Engineer: The target is ClpS, the ATP-dependent Clp protease adapter protein from Shewanella sp.: MGKTGNIEHVEERVESELMPPSMYKVILNNDDYTPMDFVIEVLQIFFRKNEQEATDIMLTIHHQGKGICGIFPYGIAETKVIQVNQFARQNQHPLLCSLEKA

The starting design is a nanobody, numbered sequentially rather than by an antibody scheme: EVQLVESGGGVVQPGGSLRLSCAASGFDSSDHVMSWVRQAPGKGPEWVSWITKNGRYTMYADSVKGRFTISRDNSKNTLYLQMNSLRPEDTALYYCATDVGGDYEFDSSSQGTLVTVSS

Predicted complex (target, then binder):
């Protein structure tokens, strides 16, 4: 049974005709408890950052209180927020991923 | 040549336990997120669990959380899945794969080992 990647192809055509795409920033928020290496893992796994890119963003989060991990259409951004928060909670970290309209 | 070979499947009663292994060869599995995926008869693949390169962080599907434990031994290039409190709905072909976690696509996957949970 072939796995269709998802129904995004068909729904994207319909959504494109009915509304313009809105883009959202996916944001990681700093806290005093989440280890830095966990943040790097999140950036590499969910946002496809290489080691240097992930390190740079992690330092921005640490120094500035938050950092932008990527910019995506709403559906993708929301999915990434859910996935990152689930991953963090399962590993007992308070790391908060949120979204913000770009 | 990349190969993933899994073992440890079998028939078990509900409430029982099994331990699956996945031996990697032809590459260093410590460079990859490693995953277990299962496919029940007549259904599509379902992601089960994955573990980070160094083994420090894990993720589980809600349906297995608290019952299954993923681990890896990078010195043996081997991935494990300890399955406890097995239920009939856990019956599936289980296979391992590289770089499946979050949005990753498979680079390689194994053929699978059958787990059957029935009374």
């Amino acid at each position: 049974m072939g796995k269709t990647g998802n129904i995004e192809h068909v729904e994207e055509r319909v959504e494109s005709e009915l509304m313009p795409p809105s883009m959202y920033k996916v944001i990681l928020n700093n806290d005093d408890y989440t280890p830095m290496d966990f943040v790097i893992e999140v950036l590499q796994i969910f946002f496809r950052k290489n080691e240097q890119e992930a390190t740079d963003i992690m330092l921005t989060i640490h120094h500035q209180g938050k950092g932008i991990c990527g910019i995506f259409p709403y559906g993708i951004a929301e999915t990434k927020v859910i996935q990152v928060n689930q991953f963090a909670r399962q590993n007992q970290h308070p790391l908060l991923c949120s979204l913000e309209k770009a | 040549e990349v190969q993933l070979v899994e073992s440890g499947g079998g028939v078990v009663q509900p409430g029982g336990s099994l331990r699956l292994s996945c031996a990697a060869s032809g590459f260093d599995s410590s460079d990859h997120v490693m995953s277990w995926v299962r496919q029940a008869p007549g259904k599509g693949p379902e992601w089960v669990s994955w573990i980070t390169k160094n083994g420090r962080y894990t993720m589980y599907a809600d349906s297995v959380k608290g019952r299954f434990t993923i681990s890896r031994d990078n010195s043996k290039n081997t991935l494990y899945l300890q399955m406890n409190s097995l239920r009939p709905e856990d019956t599936a072909l289980y296979y391992c794969a590289t770089d499946v976690g979050g949005d990753y696509e498979f680079d390689s996957s194994s053929q699978g080992t059958l787990v059957t949970v029935s009374s």

How does it sit?

Analyst: Every structure and binding effect here is computed, not measured. Binder W50 lies against target I45, F46 and F87, with binder V33 also on I45 and M59 on F87. Binder Y57 nestles by target F38 and hydrogen-bonds to D37. Binder R56 and D103 form salt bridges with target D37 and K80, respectively.

Engineer: Besides that hydrogen bond, binder Y57 rests against target D37, F38, E41, F87, N91 and H93. Would Y57H outcompete the parent sequence, meaning our best design so far?

Analyst: No, it is predicted to lose badly, and no reliable pose emerges. The smaller, more polar ring probably cannot cover the same surface.

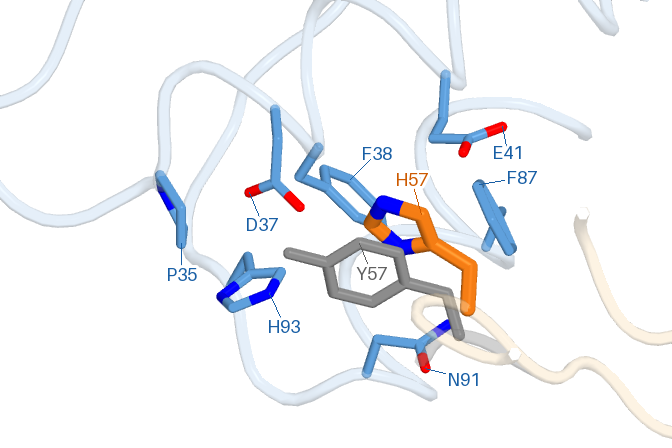
Y57H overlaid on the earlier pose, with the old side chain gray, the new one orange and target residues, including D37, F38 and F87, blue. Dashes in these pictures mark polar contacts in a single prediction; only those that persist from model to model count as bonds in the text.

Engineer: Binder Y104 has no consistent contact with the target. What happens to binding with Y104L?

Analyst: Predicted binding increases, and this candidate becomes the parent sequence. Leucine makes no lasting contact either, so the contacts leave the gain unexplained.

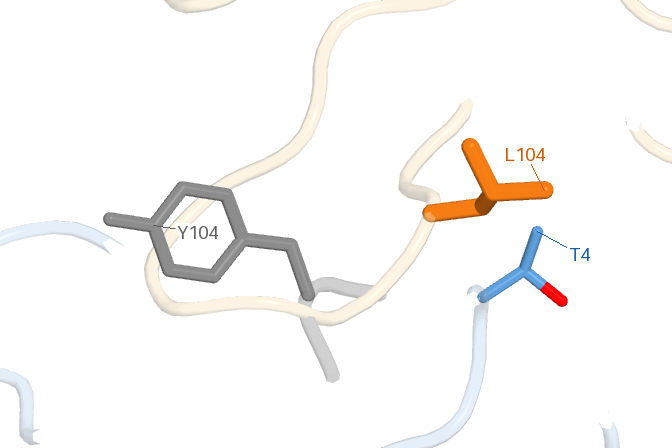
Y104L with target T4, the old binder overlaid on the new pose.

Engineer: Binder T58 makes a backbone hydrogen bond to target N91. Would you expect T58N to loosen the hold?

Analyst: Yes, the modelled hold loosens, so T58 stays. The backbone bond survives, so the cause may lie elsewhere, perhaps in asparagine's poorer fit to a beta strand.

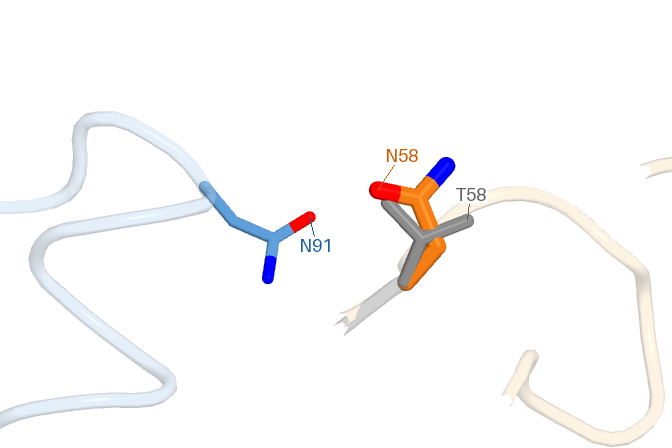
T58N with target N91.

Engineer: Binder N54 only grazes target E41. Can N54R out-bind the parent sequence?

Analyst: No, the prediction is a tie, and N54 stays. Arginine finds no stable partner, which suggests that an opposite charge nearby is not enough to secure a salt bridge.

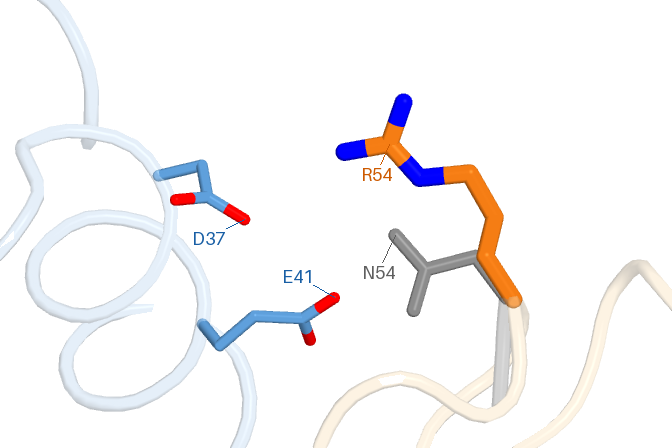
N54R with target D37 and E41.

Engineer: Binder G102 just brushes target I45 and R48. Is G102Y a gain or a loss, in your view?

Analyst: Seemingly a wash for predicted binding, so it is not kept. Tyrosine reaches target F46 and Q83, but the added packing may only offset the cost of fitting a ring into the loop.

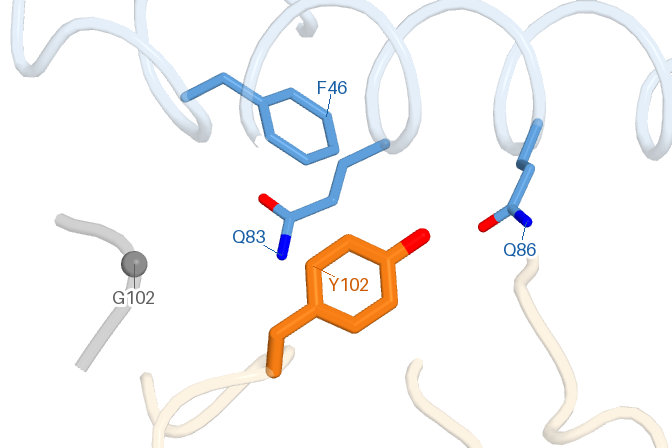
G102Y with target F46, Q83 and Q86, the old binder overlaid on the new pose.

Engineer: Binder W50 covers target I45, F46 and F87. Would W50S bind better or worse than the parent sequence?

Analyst: Far worse, by prediction, with no dependable placement on the target. A small polar serine probably leaves that hydrophobic patch uncovered.

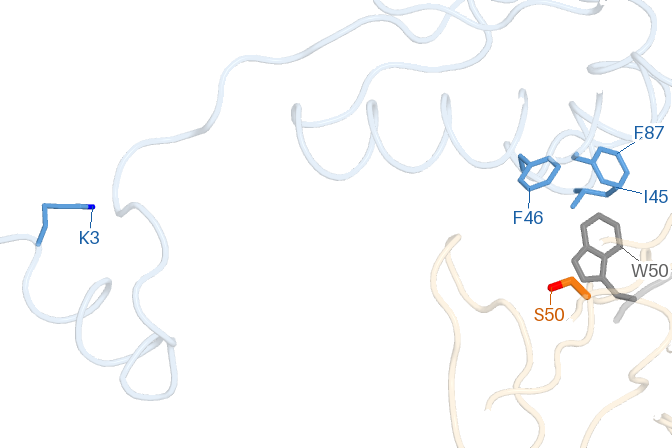
W50S with target I45, F46 and F87.

Engineer: Would W50F, replacing the same tryptophan on that patch, outcompete the parent sequence?

Analyst: Yes, it is predicted to, and F50 is carried forward. Phenylalanine meets the same target residues, while the pose shifts and binder M59 trades target Q90 for Q83. A more compact hydrophobic ring may let the surfaces settle together better.

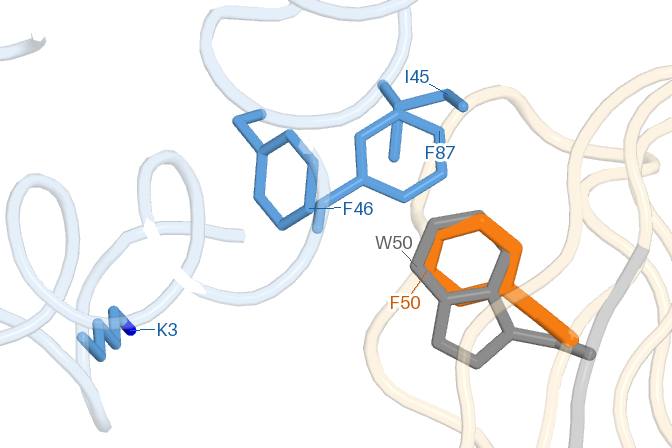
W50F with target I45, F46 and F87.

Engineer: Binder M59 now lies along target Q83, Q86 and F87. What does M59T do to binding?

Analyst: Computed binding drops sharply, and the pose becomes uncertain. Short, branched threonine probably lacks methionine's nonpolar reach across this helix.

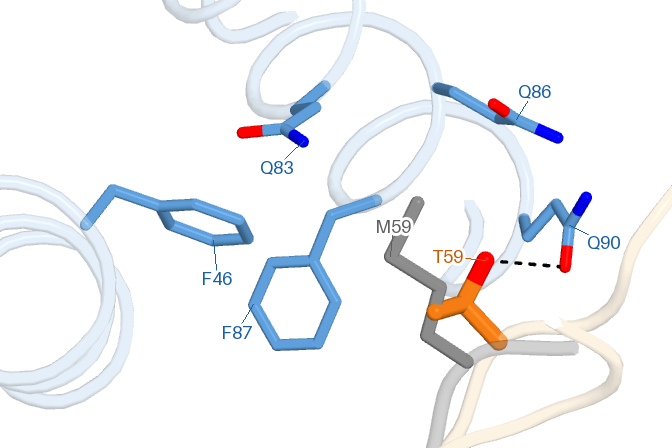
M59T with target Q83, Q86, F87 and their neighbours.

Engineer: Binder Y57 still bonds to target D37 and lies against F38, E41, F87 and N91. Would Y57R loosen the hold?

Analyst: Yes, the predicted hold loosens greatly, leaving no convincing pose. Although target D37 and E41 are acidic, a positive charge apparently cannot replace a broad ring against target F38 and F87.

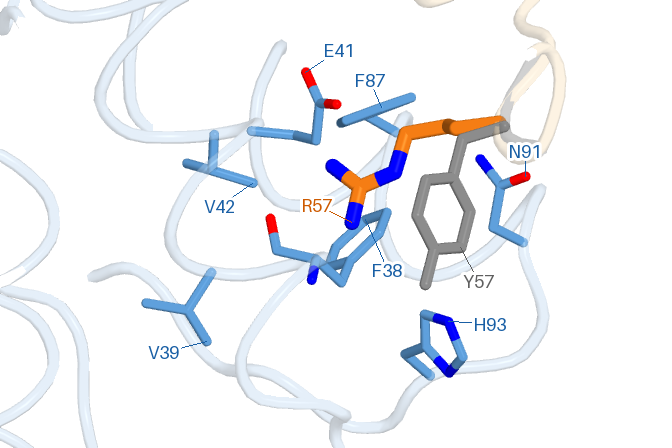
Y57R overlaid on the earlier pose, with target residues including F38, E41 and F87.

Engineer: Neither H32 nor G102 of the binder keeps a contact in the current pose. Can a candidate with both H32Y and G102W out-bind the parent sequence?

Analyst: Yes, it is expected to, and both swaps are kept. The pose shifts and W102 settles against target F46 and Q83, while Y32 has no regular contact. The new packing may help, but tyrosine at 102 reaches the same residues without a gain, and neither swap appears alone, so the credit belongs to the pair.

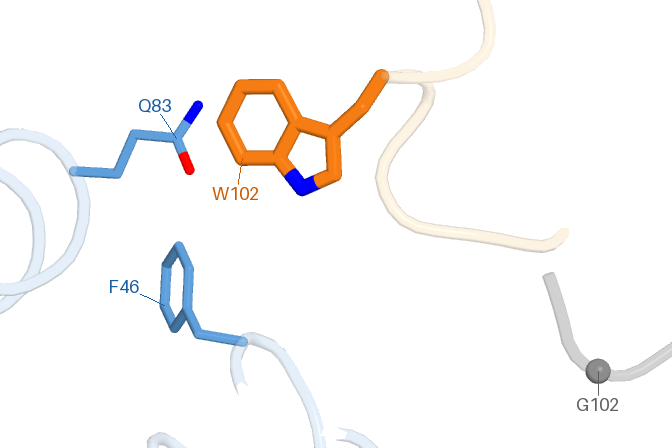
G102W with target F46 and Q83, the old binder overlaid on the new pose.

Engineer: Binder F50 touches target I45, F46 and F87, and binder M59 touches target Q83, Q86 and F87. Is F50W with M59F a gain or a loss?

Analyst: A predicted loss, so neither is kept. W50 meets the same patch, but the pose shifts and F59 touches target Q86, F87 and Q90, missing Q83. The larger side chains may crowd each other. Since tryptophan already trails phenylalanine at 50, the effect of M59F itself is unclear.

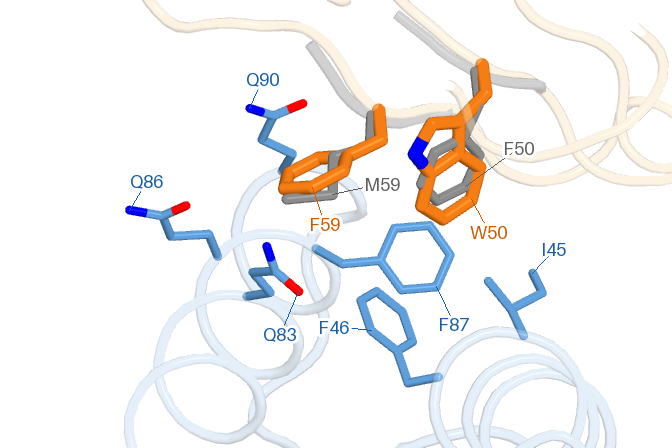
F50W and M59F with target I45, F46, Q83, Q86, F87 and Q90.

Engineer: With binder F50 on target I45, F46 and F87, would F50Y bind better or worse?

Analyst: Much worse in the prediction, and without a trustworthy pose. Tyrosine adds only a hydroxyl, but burying that group against a nonpolar patch with no hydrogen-bond partner is likely costly.

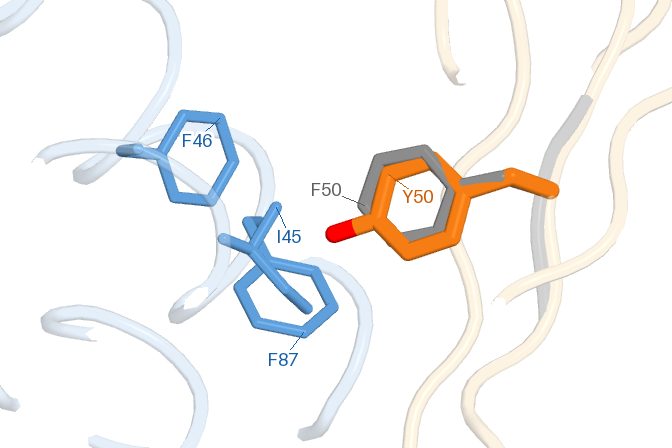
F50Y overlaid on the earlier pose, with target I45, F46 and F87.

Engineer: Return to binder Y57, bonded to target D37 and resting by F38 and F87. Would Y57W outcompete the parent sequence?

Analyst: Plausibly not; they are predicted to be evenly matched, and Y57 stays. Tryptophan preserves the packing and hydrogen-bonds to target H93 instead of D37. Set beside histidine and arginine, this suggests that a large aromatic face matters more than the particular bond.

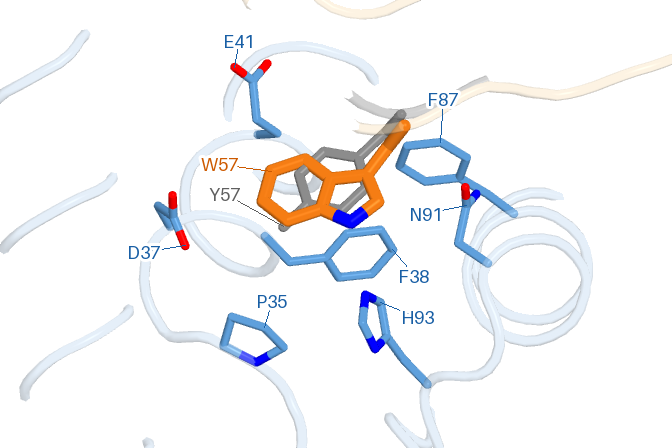
Y57W with target residues including D37, F38, F87 and H93.

Engineer: Suppose M59Q replaces the binder methionine lying on target Q83, Q86 and F87. What happens to binding?

Analyst: Predicted binding falls steeply, with no clear pose. Glutamine has about methionine's length but a polar tip, so reach alone seems insufficient. Like threonine, it probably offers target F87 too little hydrophobic surface.

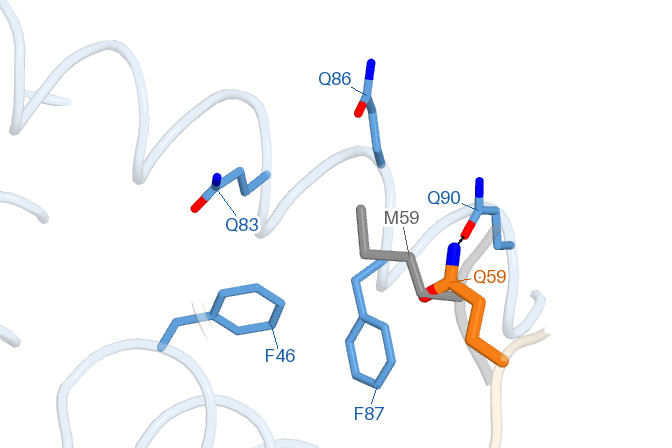
M59Q with target Q83, Q86, F87 and their neighbours.

Engineer: Would F50T, removing the binder's ring from target I45, F46 and F87, loosen the hold?

Analyst: Yes, the modelled hold is far looser, and the candidate cannot be placed reliably. Threonine, like serine, is probably too small and polar for this patch.

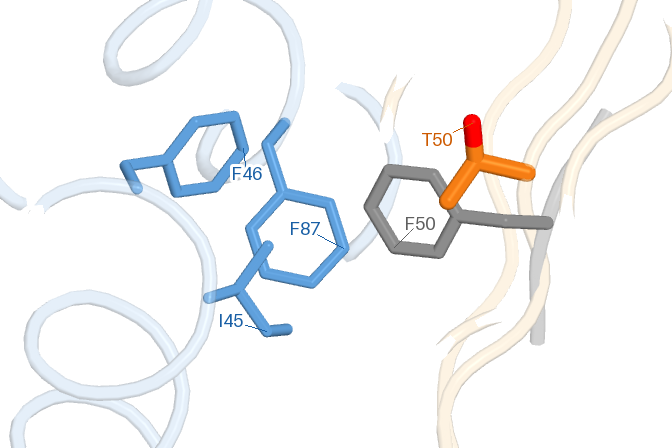
F50T with target I45, F46 and F87.

Engineer: Binder T58 still has its backbone bond to target N91. Can T58W out-bind the parent sequence?

Analyst: No, it ties in the prediction, so T58 remains. The same bond persists with no added contact. Threonine and tryptophan both suit a strand better than asparagine does, which might explain the pattern where the contacts cannot.

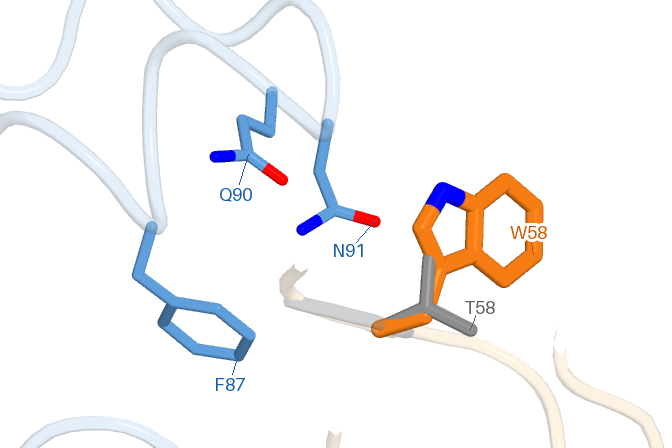
T58W with target F87, Q90 and N91.

Engineer: Which candidate is best overall?

Analyst: The one carrying H32Y, W50F, G102W and Y104L, which has a confidently modelled interface and is predicted to bind far better than the starting design: EVQLVESGGGVVQPGGSLRLSCAASGFDSSDYVMSWVRQAPGKGPEWVSFITKNGRYTMYADSVKGRFTISRDNSKNTLYLQMNSLRPEDTALYYCATDVGWDLEFDSSSQGTLVTVSS

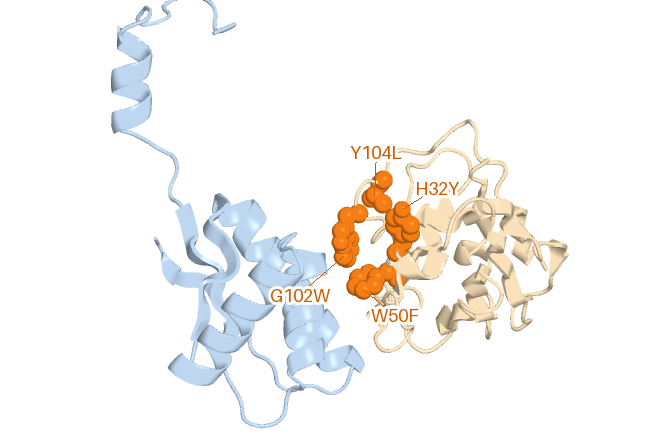
The whole final complex, with the target pale blue, the binder pale orange and the side chains that differ from the start as orange spheres.

Engineer: What does this target want from a binder?

Analyst: The predictions favor hydrophobic cover over target F38, I45, F46 and F87, carried mainly by binder positions 50, 57 and 59. At 50 they prefer phenylalanine, with tryptophan behind it. At 57 they call for a large aromatic, either tyrosine or tryptophan, and at 59 for methionine's long, flexible, nonpolar chain.

Around that core, the favored design keeps binder R56 paired with target D37, and backbone hydrogen bonds from binder T58 and Y60 to target N91 and Q90. The predictions also favor binder W102 against target F46 and Q83 when it comes with binder Y32, and leucine at binder 104 for reasons the contacts do not show.

They argue against serine, threonine or tyrosine at binder 50, histidine or arginine at 57, threonine or glutamine at 59 and, less severely, asparagine at 58. Where the binder meets the hydrophobic patch, even a side chain of similar size can be heavily disfavored if it brings in a polar group.